Nanobody variants against a BON domain-containing protein from Jeongeupia

Target sequence: MKTRTKTVLIASLLSLGLYAQVASGASENSQSDAQIAKAANTALQQNKQLKSFGLRAVSDKGVLTLQGTVDTPSSGALAVAVASGVDGVRDIRSDMRLPGGPLKI

Starting nanobody: QVQLVESGGGLVQPGGSLRLSCVDSRSNIDILGKNWYRQAPGKERELVAALLLKGITIYADSVKGRFTISRDNAKNTVYLQMRDLKPEDTAVYYCNLILKDEDAENPWGQGTQVTVSS

The predicted pose of the binder on its target:
Amino acid sequence: MKTRTKTVLIASLLSLGLYAQVASGASENSQSDAQIAKAANTALQQNKQLKSFGLRAVSDKGVLTLQGTVDTPSSGALAVAVASGVDGVRDIRSDMRLPGGPLKI
Amino acid sequence: QVQLVESGGGLVQPGGSLRLSCVDSRSNIDILGKNWYRQAPGKERELVAALLLKGITIYADSVKGRFTISRDNAKNTVYLQMRDLKPEDTAVYYCNLILKDEDAENPWGQGTQVTVSS
Repeated sequence: MKTRTKTVLIASLLSLGLYAQVASGASENSQSDAQIAKAANTALQQNKQLKSFGLRAVSDKGVLTLQGTVDTPSSGALAVAVASGVDGVRDIRSDMRLPGGPLKI
Repeated sequence: QVQLVESGGGLVQPGGSLRLSCVDSRSNIDILGKNWYRQAPGKERELVAALLLKGITIYADSVKGRFTISRDNAKNTVYLQMRDLKPEDTAVYYCNLILKDEDAENPWGQGTQVTVSS
């Protein structure tokens, strides 16, 4: 009884992946996340000390993830600080690295 | 214009503790982060700890587990609690603010000397 309903829902979600993504983008906070990510990427690319690193930001419900490689922990701190100033950011996670390994935040 | 005043430095034996304080003048400017840097003689200034928005903290590897950055917003103060101090921690310690306005100069304090010696 409930097993058949769950199976149909799972299959429908997978088969309509592109459609669900478009619907999500049109109906919920995906435009807000898109605006947050765009503003964060702009801020990172325009900052005189950060622009050479080619950093990238993505947003999921206001949680911003920073990606890329910085030269020092100081540059990592600046990147997080700049991104944290973007309107709509609720929290920041780092997937940034140093040349010698991961940057832990 | 924001002014920063550090205090709490001094002479301490290895294994000892100090707590540095940095008081900022109250300001209408947006602050993204509060940092501690240090500079030993003949060396470049290096980041020691940062306290950023959302409670995010960053520490230099050499101080992780020994130093703690914190704040008291009612007093406009950021602290650096230093434990298990080592001779290599000897330096002038500076606090610094990261301002949202990237065209403004980020303010620095005058520095406070920490000396770790037997």

The site centred on a helical face of the target, from P73 to G85, with strand residue I92 and loop residues R90 and I105 nearby. The nanobody initially met it through L32 in CDR1, much of CDR2, I98 in CDR3, and framework residues Y37 and L47. Numbering is sequential along each chain, not by an antibody scheme. All structures and binding changes here were computed, not measured.

1. The thing to know about T to P at position 57 is that it sharply weakened predicted binding. This CDR2 threonine only grazed target I105, yet the variant had no reliable pose. Proline may have distorted the backbone between the binder's contacting residues I56 and I58.

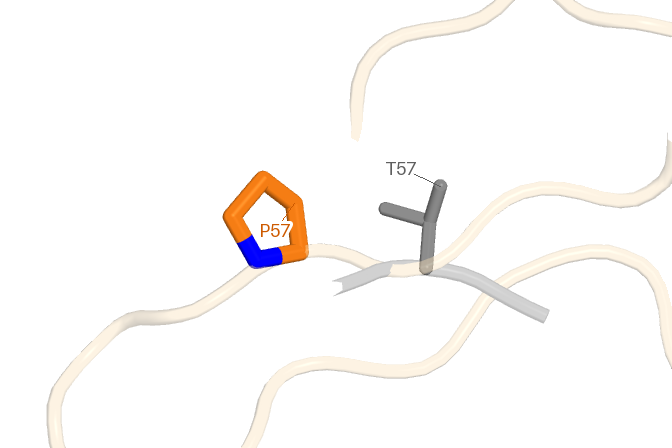
T to P at position 57, with no target residue near enough to draw; close-ups show old side chains gray, new ones orange and target residues blue. In every panel, a dashed line is a polar contact in that particular model; a bond that most other predictions lack is treated as absent in the text.

2. L to V at position 53 was likely a wash. Both side chains rested against target S84, so this CDR2 contact apparently did not need leucine's length.

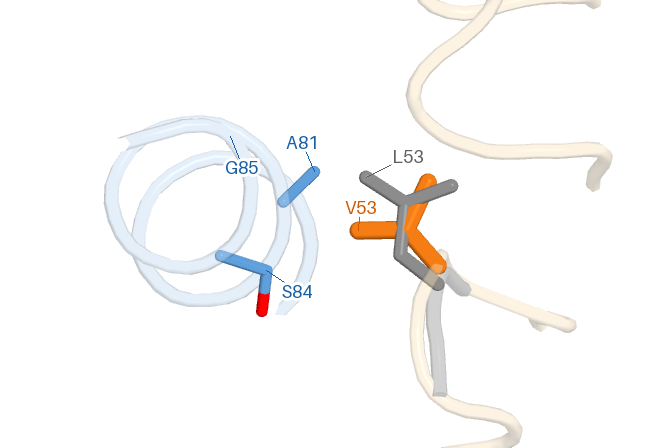
L to V at position 53 near target A81, S84 and G85, with the old binder laid onto the new pose.

3. The variant pairing K to D at position 54 with E to I at position 102 behaved in the model as a severely compromised binder. K54 had lain against target R90, and E102 in CDR3 had brushed target Q46 and N47. No dependable pose remained, and neither edit could be blamed alone.

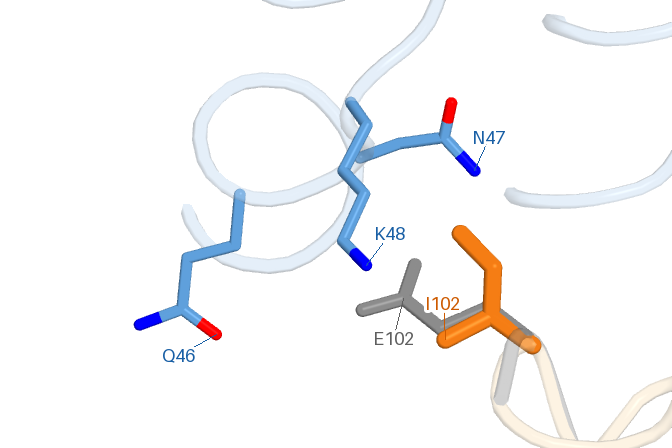
E to I at position 102 near target Q46, N47 and K48, with the variant laid onto the earlier pose.

4. L to S at position 32 was predicted to lower affinity. Leucine had packed against target A81, whereas serine only skimmed A81 and S84. New CDR3 contacts with target K48 did not compensate, suggesting that nonpolar bulk mattered on this part of the helix.

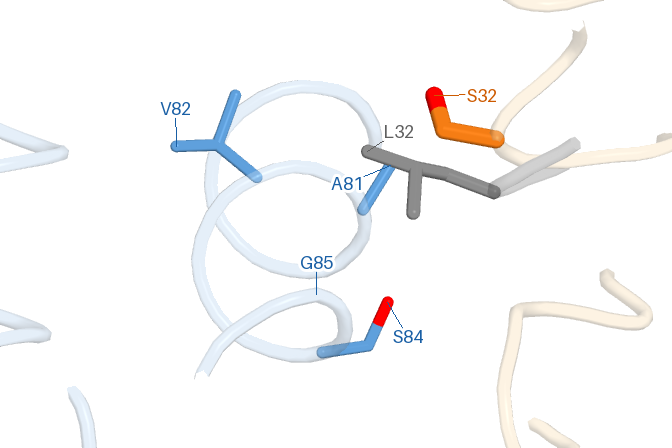
L to S at position 32 beside target A81, V82, S84 and G85.

5. I to V at position 31 left the predicted interaction about as strong as before. Neither CDR1 side chain kept steady contact with the target, and gains and losses elsewhere seemed to cancel.

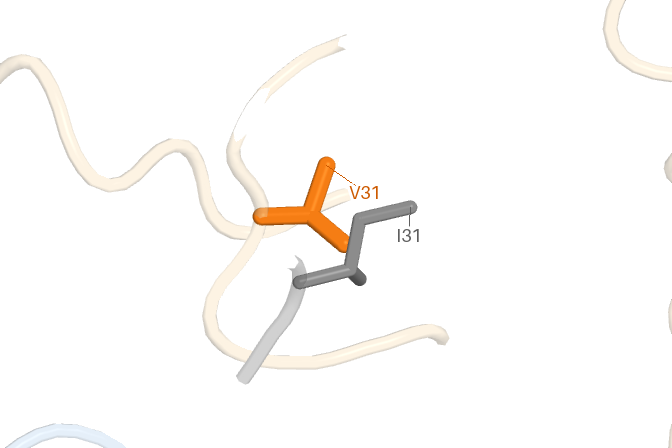
I to V at position 31, with no target residue near enough to draw.

6. L to I at position 53 was likely neutral. Like leucine and valine, isoleucine sat against target S84, and binder K54 picked up target V89 to no evident benefit.

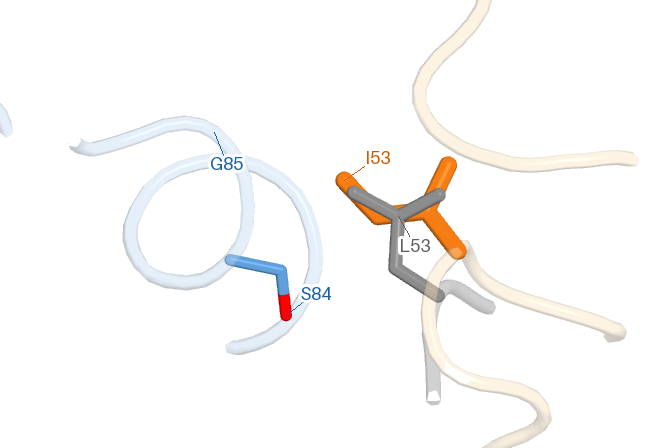
L to I at position 53 beside target S84 and G85.

7. With A to G at position 50 and K to M at position 54, the modelled binder was equivalent to the current lead, still the starting design. Glycine gave up a faint touch on target A77, while methionine traded target R90 for S84 and V89. The lysine's contact thus looked replaceable, at least in this pairing.

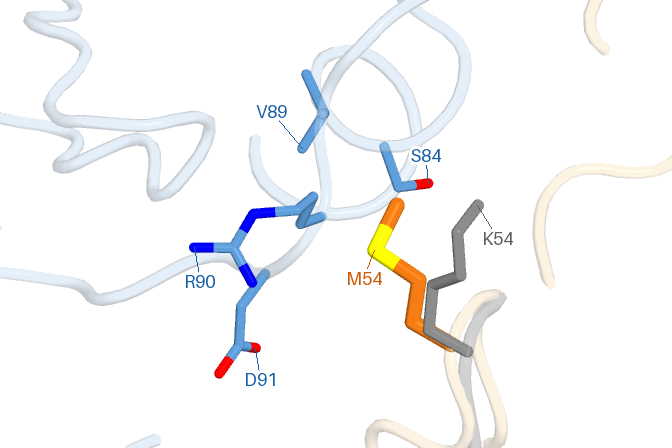
K to M at position 54 near target S84, V89, R90 and D91, with the old binder laid onto the new pose.

8. E to Y at position 102 was predicted to preserve affinity. Glutamate had only brushed target Q46 and N47, and tyrosine brushed Q46, so in this pose there was probably little to lose.

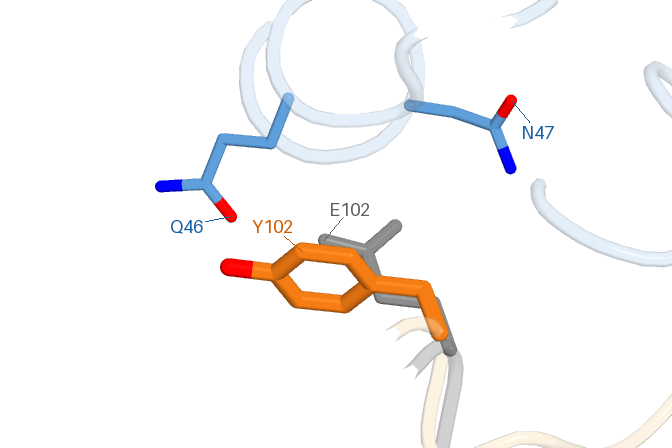
E to Y at position 102 near target Q46 and N47.

9. The thing to know about G to A at position 33 is that it greatly strengthened predicted binding. The new CDR1 methyl only grazed target A81, but the pose shifted: binder L32 reached target V82, L47 reached I105 and L52 reached S84. Binder Y37 lost its hydrogen bond to target S74, and K54 left R90. Alanine may have restrained the backbone and favored this new seating. The variant became the current lead.

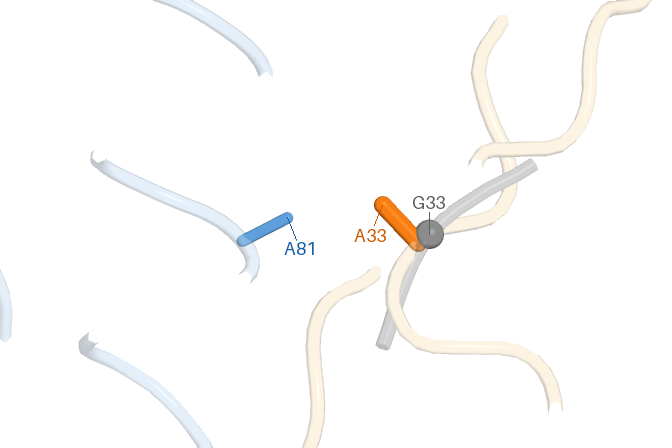
G to A at position 33 beside target A81.

10. K to R at position 34, together with K to H at position 54, was likely an improvement. Position 34 had no steady target contact either way. K54 had hovered over target S84 to V89, whereas histidine hydrogen-bonded to the S84 backbone and packed on G85. That suited the end of a helix, where carbonyls are exposed, though neither edit was tested alone. Both were carried forward.

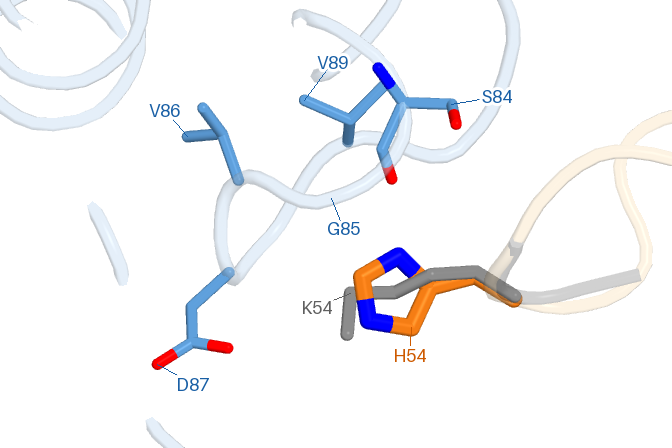
K to H at position 54 beside target S84, G85, V86, D87 and V89.

11. The variant with I to V at position 58 and D to A at position 103 behaved as a poorer binder in the model. Valine lost a light touch on target V80, and alanine removed a salt bridge from CDR3 to target K48. The lost charge pair was the more obvious suspect, but the two effects were not separated.

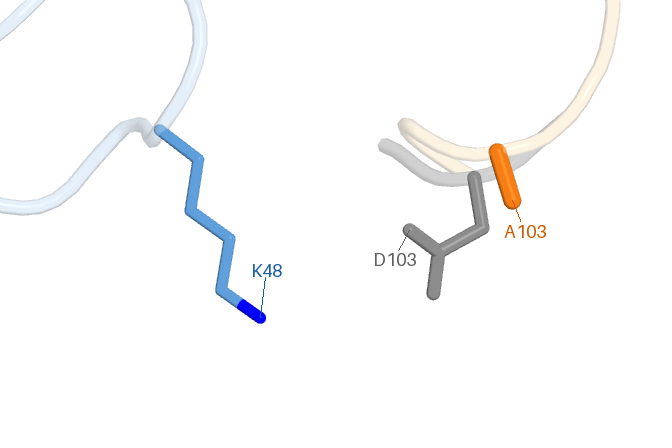
D to A at position 103 near target K48.

12. I to V at position 56 was predicted to lower affinity. Isoleucine had lain along target V89, R90 and D91; valine met I105 instead. The pose shifted, and the three packing contacts gained in variant 9 disappeared. The extra carbon probably helped hold CDR2 in place.

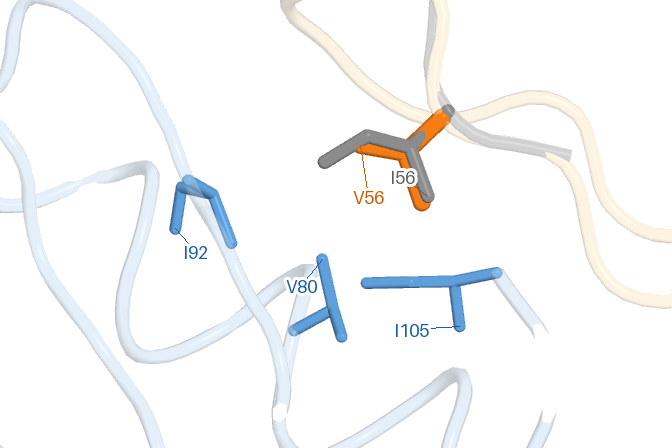
I to V at position 56 near target V80, I92 and I105, with the old binder laid onto the new pose.

13. Combining L to I at position 53 with E to L at position 102 greatly weakened the predicted interaction. In the current lead, L53 packed on target S84 and G85, with a backbone hydrogen bond to S84, and E102 hydrogen-bonded to target K48 and Q49. Both replacements made only glancing contact. These positions had tolerated single edits earlier, but seemed more demanding in the shifted pose; their shares of the loss were unknown.

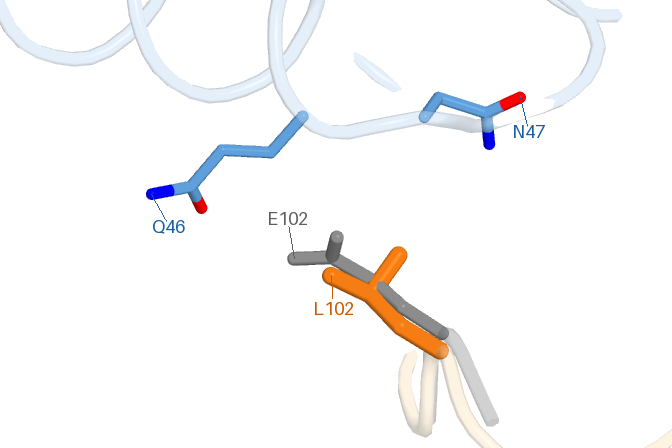
E to L at position 102 near target Q46 and N47, with the old binder laid onto the new pose.

14. L to W at position 52 was likely a major setback. Leucine had packed on target S84, while tryptophan lay against P73, G76, A77, V80 and M96 in a different pose. The ring was presumably too large for the existing fit, and its new contacts did not make up for that.

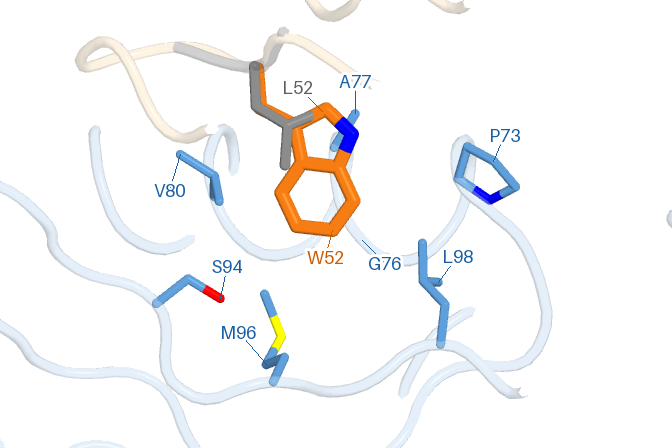
L to W at position 52 near target P73, G76, A77, V80 and M96, with the old binder laid onto the new pose.

15. The variant with I to K at position 31 behaved as an improved binder in the model. Neither residue held a target contact, so the effect was presumably indirect. Binder L47 gained target A77 and L52 gained V80 and A81, while L53 left G85. The contacts did not show why lysine prompted this. It became the current lead.

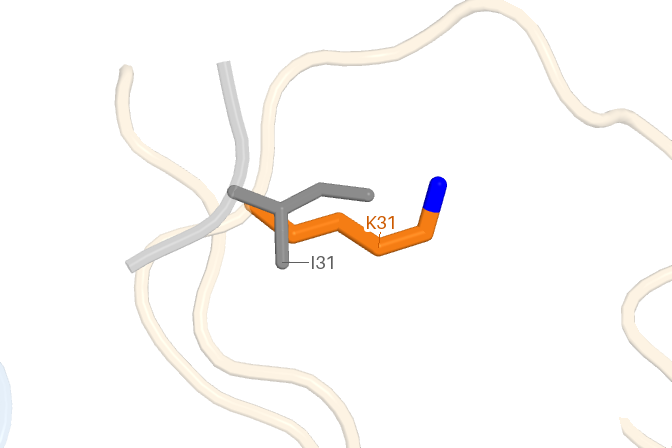
I to K at position 31, with no target residue near enough to draw.

16. I to F at position 58 was predicted to reduce affinity. Isoleucine had fitted against target V80, I92 and I105. Phenylalanine kept the first two but exchanged I105 for R93 and S94, and binder L47 and I56 lost contacts too. The ring probably crowded this nonpolar patch.

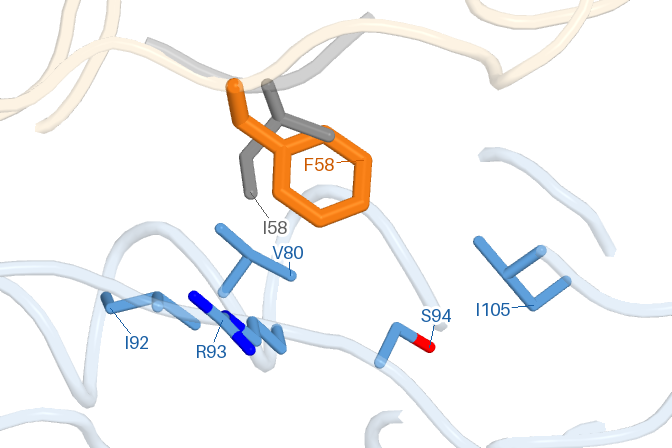
I to F at position 58 among target V80, I92, R93, S94 and I105.

17. The thing to know about I to M at position 98 is that it weakened predicted binding. Both residues packed on target A77 and L78, but binder L47 lost target A77 and I105. The stiffer, branched isoleucine may have supported the neighboring framework contact better.

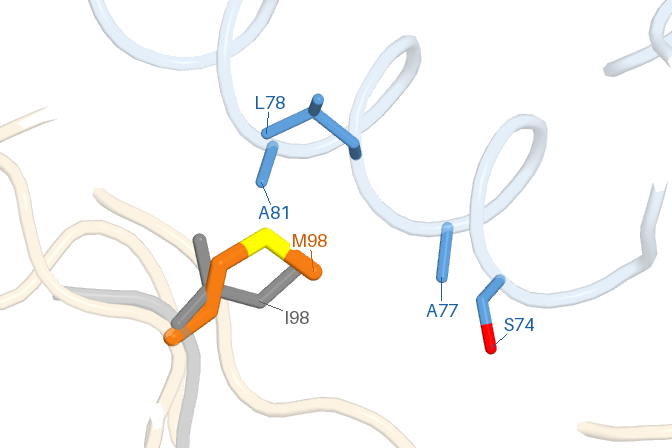
I to M at position 98 near target S74, A77, L78 and A81.

18. L to T at position 32, with L to I at position 52, was likely a large setback. L32 had lightly touched target A81, V82 and S84, and L52 had packed on V80, A81 and S84. No reliable pose emerged. Side chains branching next to the backbone may have suited this helix face poorly, though either edit could have been responsible.

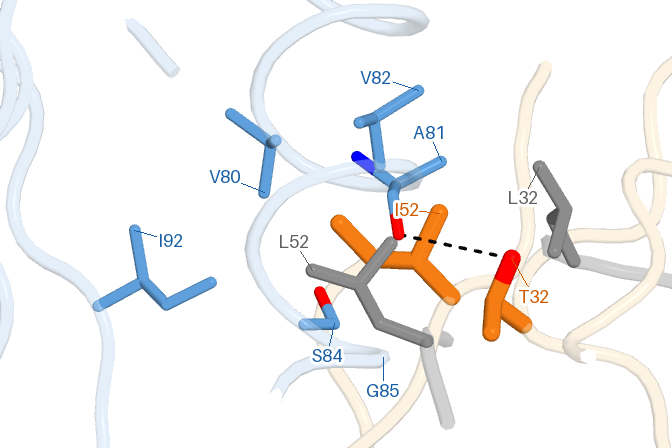
L to T at position 32 and L to I at position 52 near target V80, A81, V82 and S84.

19. With E to P at position 102, the modelled binder was badly compromised. Glutamate had hydrogen-bonded to target N47 and the K48 backbone; proline kept only the backbone bond to Q49. Lost polar contacts and a constrained CDR3 could both have contributed. Unlike the tyrosine in variant 8, proline replaced a glutamate that was fully engaged.

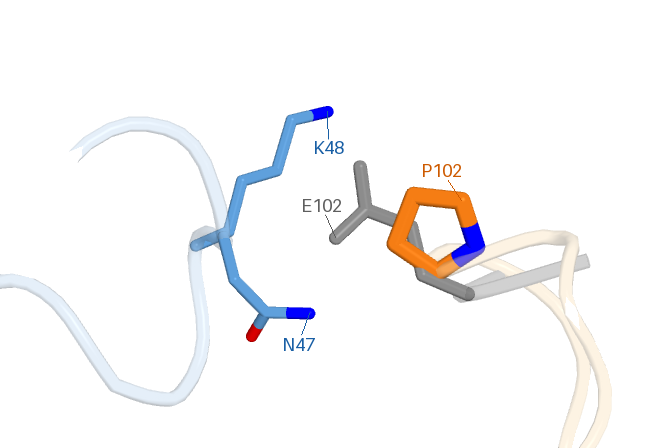
E to P at position 102 beside target N47 and K48.

The best design was variant 15, carrying K31, A33, R34 and H54. It had a confidently modelled interface and was predicted to bind far better than the start.

Final nanobody: QVQLVESGGGLVQPGGSLRLSCVDSRSNIDKLARNWYRQAPGKERELVAALLLHGITIYADSVKGRFTISRDNAKNTVYLQMRDLKPEDTAVYYCNLILKDEDAENPWGQGTQVTVSS

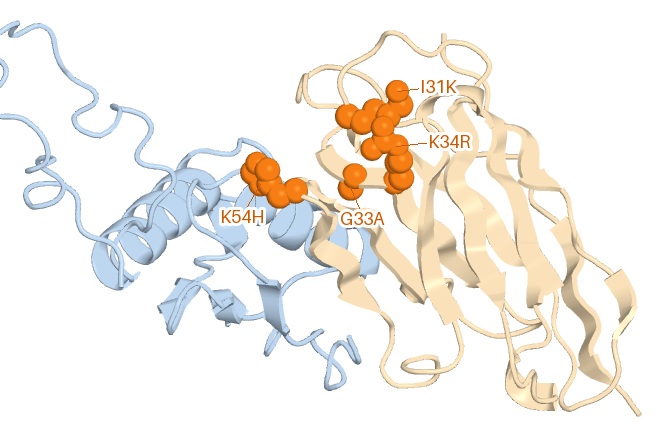
The final complex, with the target pale blue, the binder pale orange and side chains that differ from the start as orange spheres.

The predictions favored moderately sized aliphatic side chains on the target's helix and the surface beside it. Binder L52 covered target V80, A81 and S84; I98 covered A77 and L78; L47 bridged A77 and I105; and I56 and I58 extended the packing to I92. Leucine at binder position 32 was preferred to serine. Polar groups secured the edges: the L53 backbone and H54 bonded to target S84, while E102 and D103 held the target's N47 to Q49 loop. Alanine at binder position 33 and lysine at 31 helped with little or no direct contact.

The predictions argued against aromatic rings at binder positions 52 and 58, shortening I56, methionine at 98, and proline at 57 or 102. They also favored keeping both CDR3 acids once these had engaged the target, since tolerance in one pose was no guarantee in the next.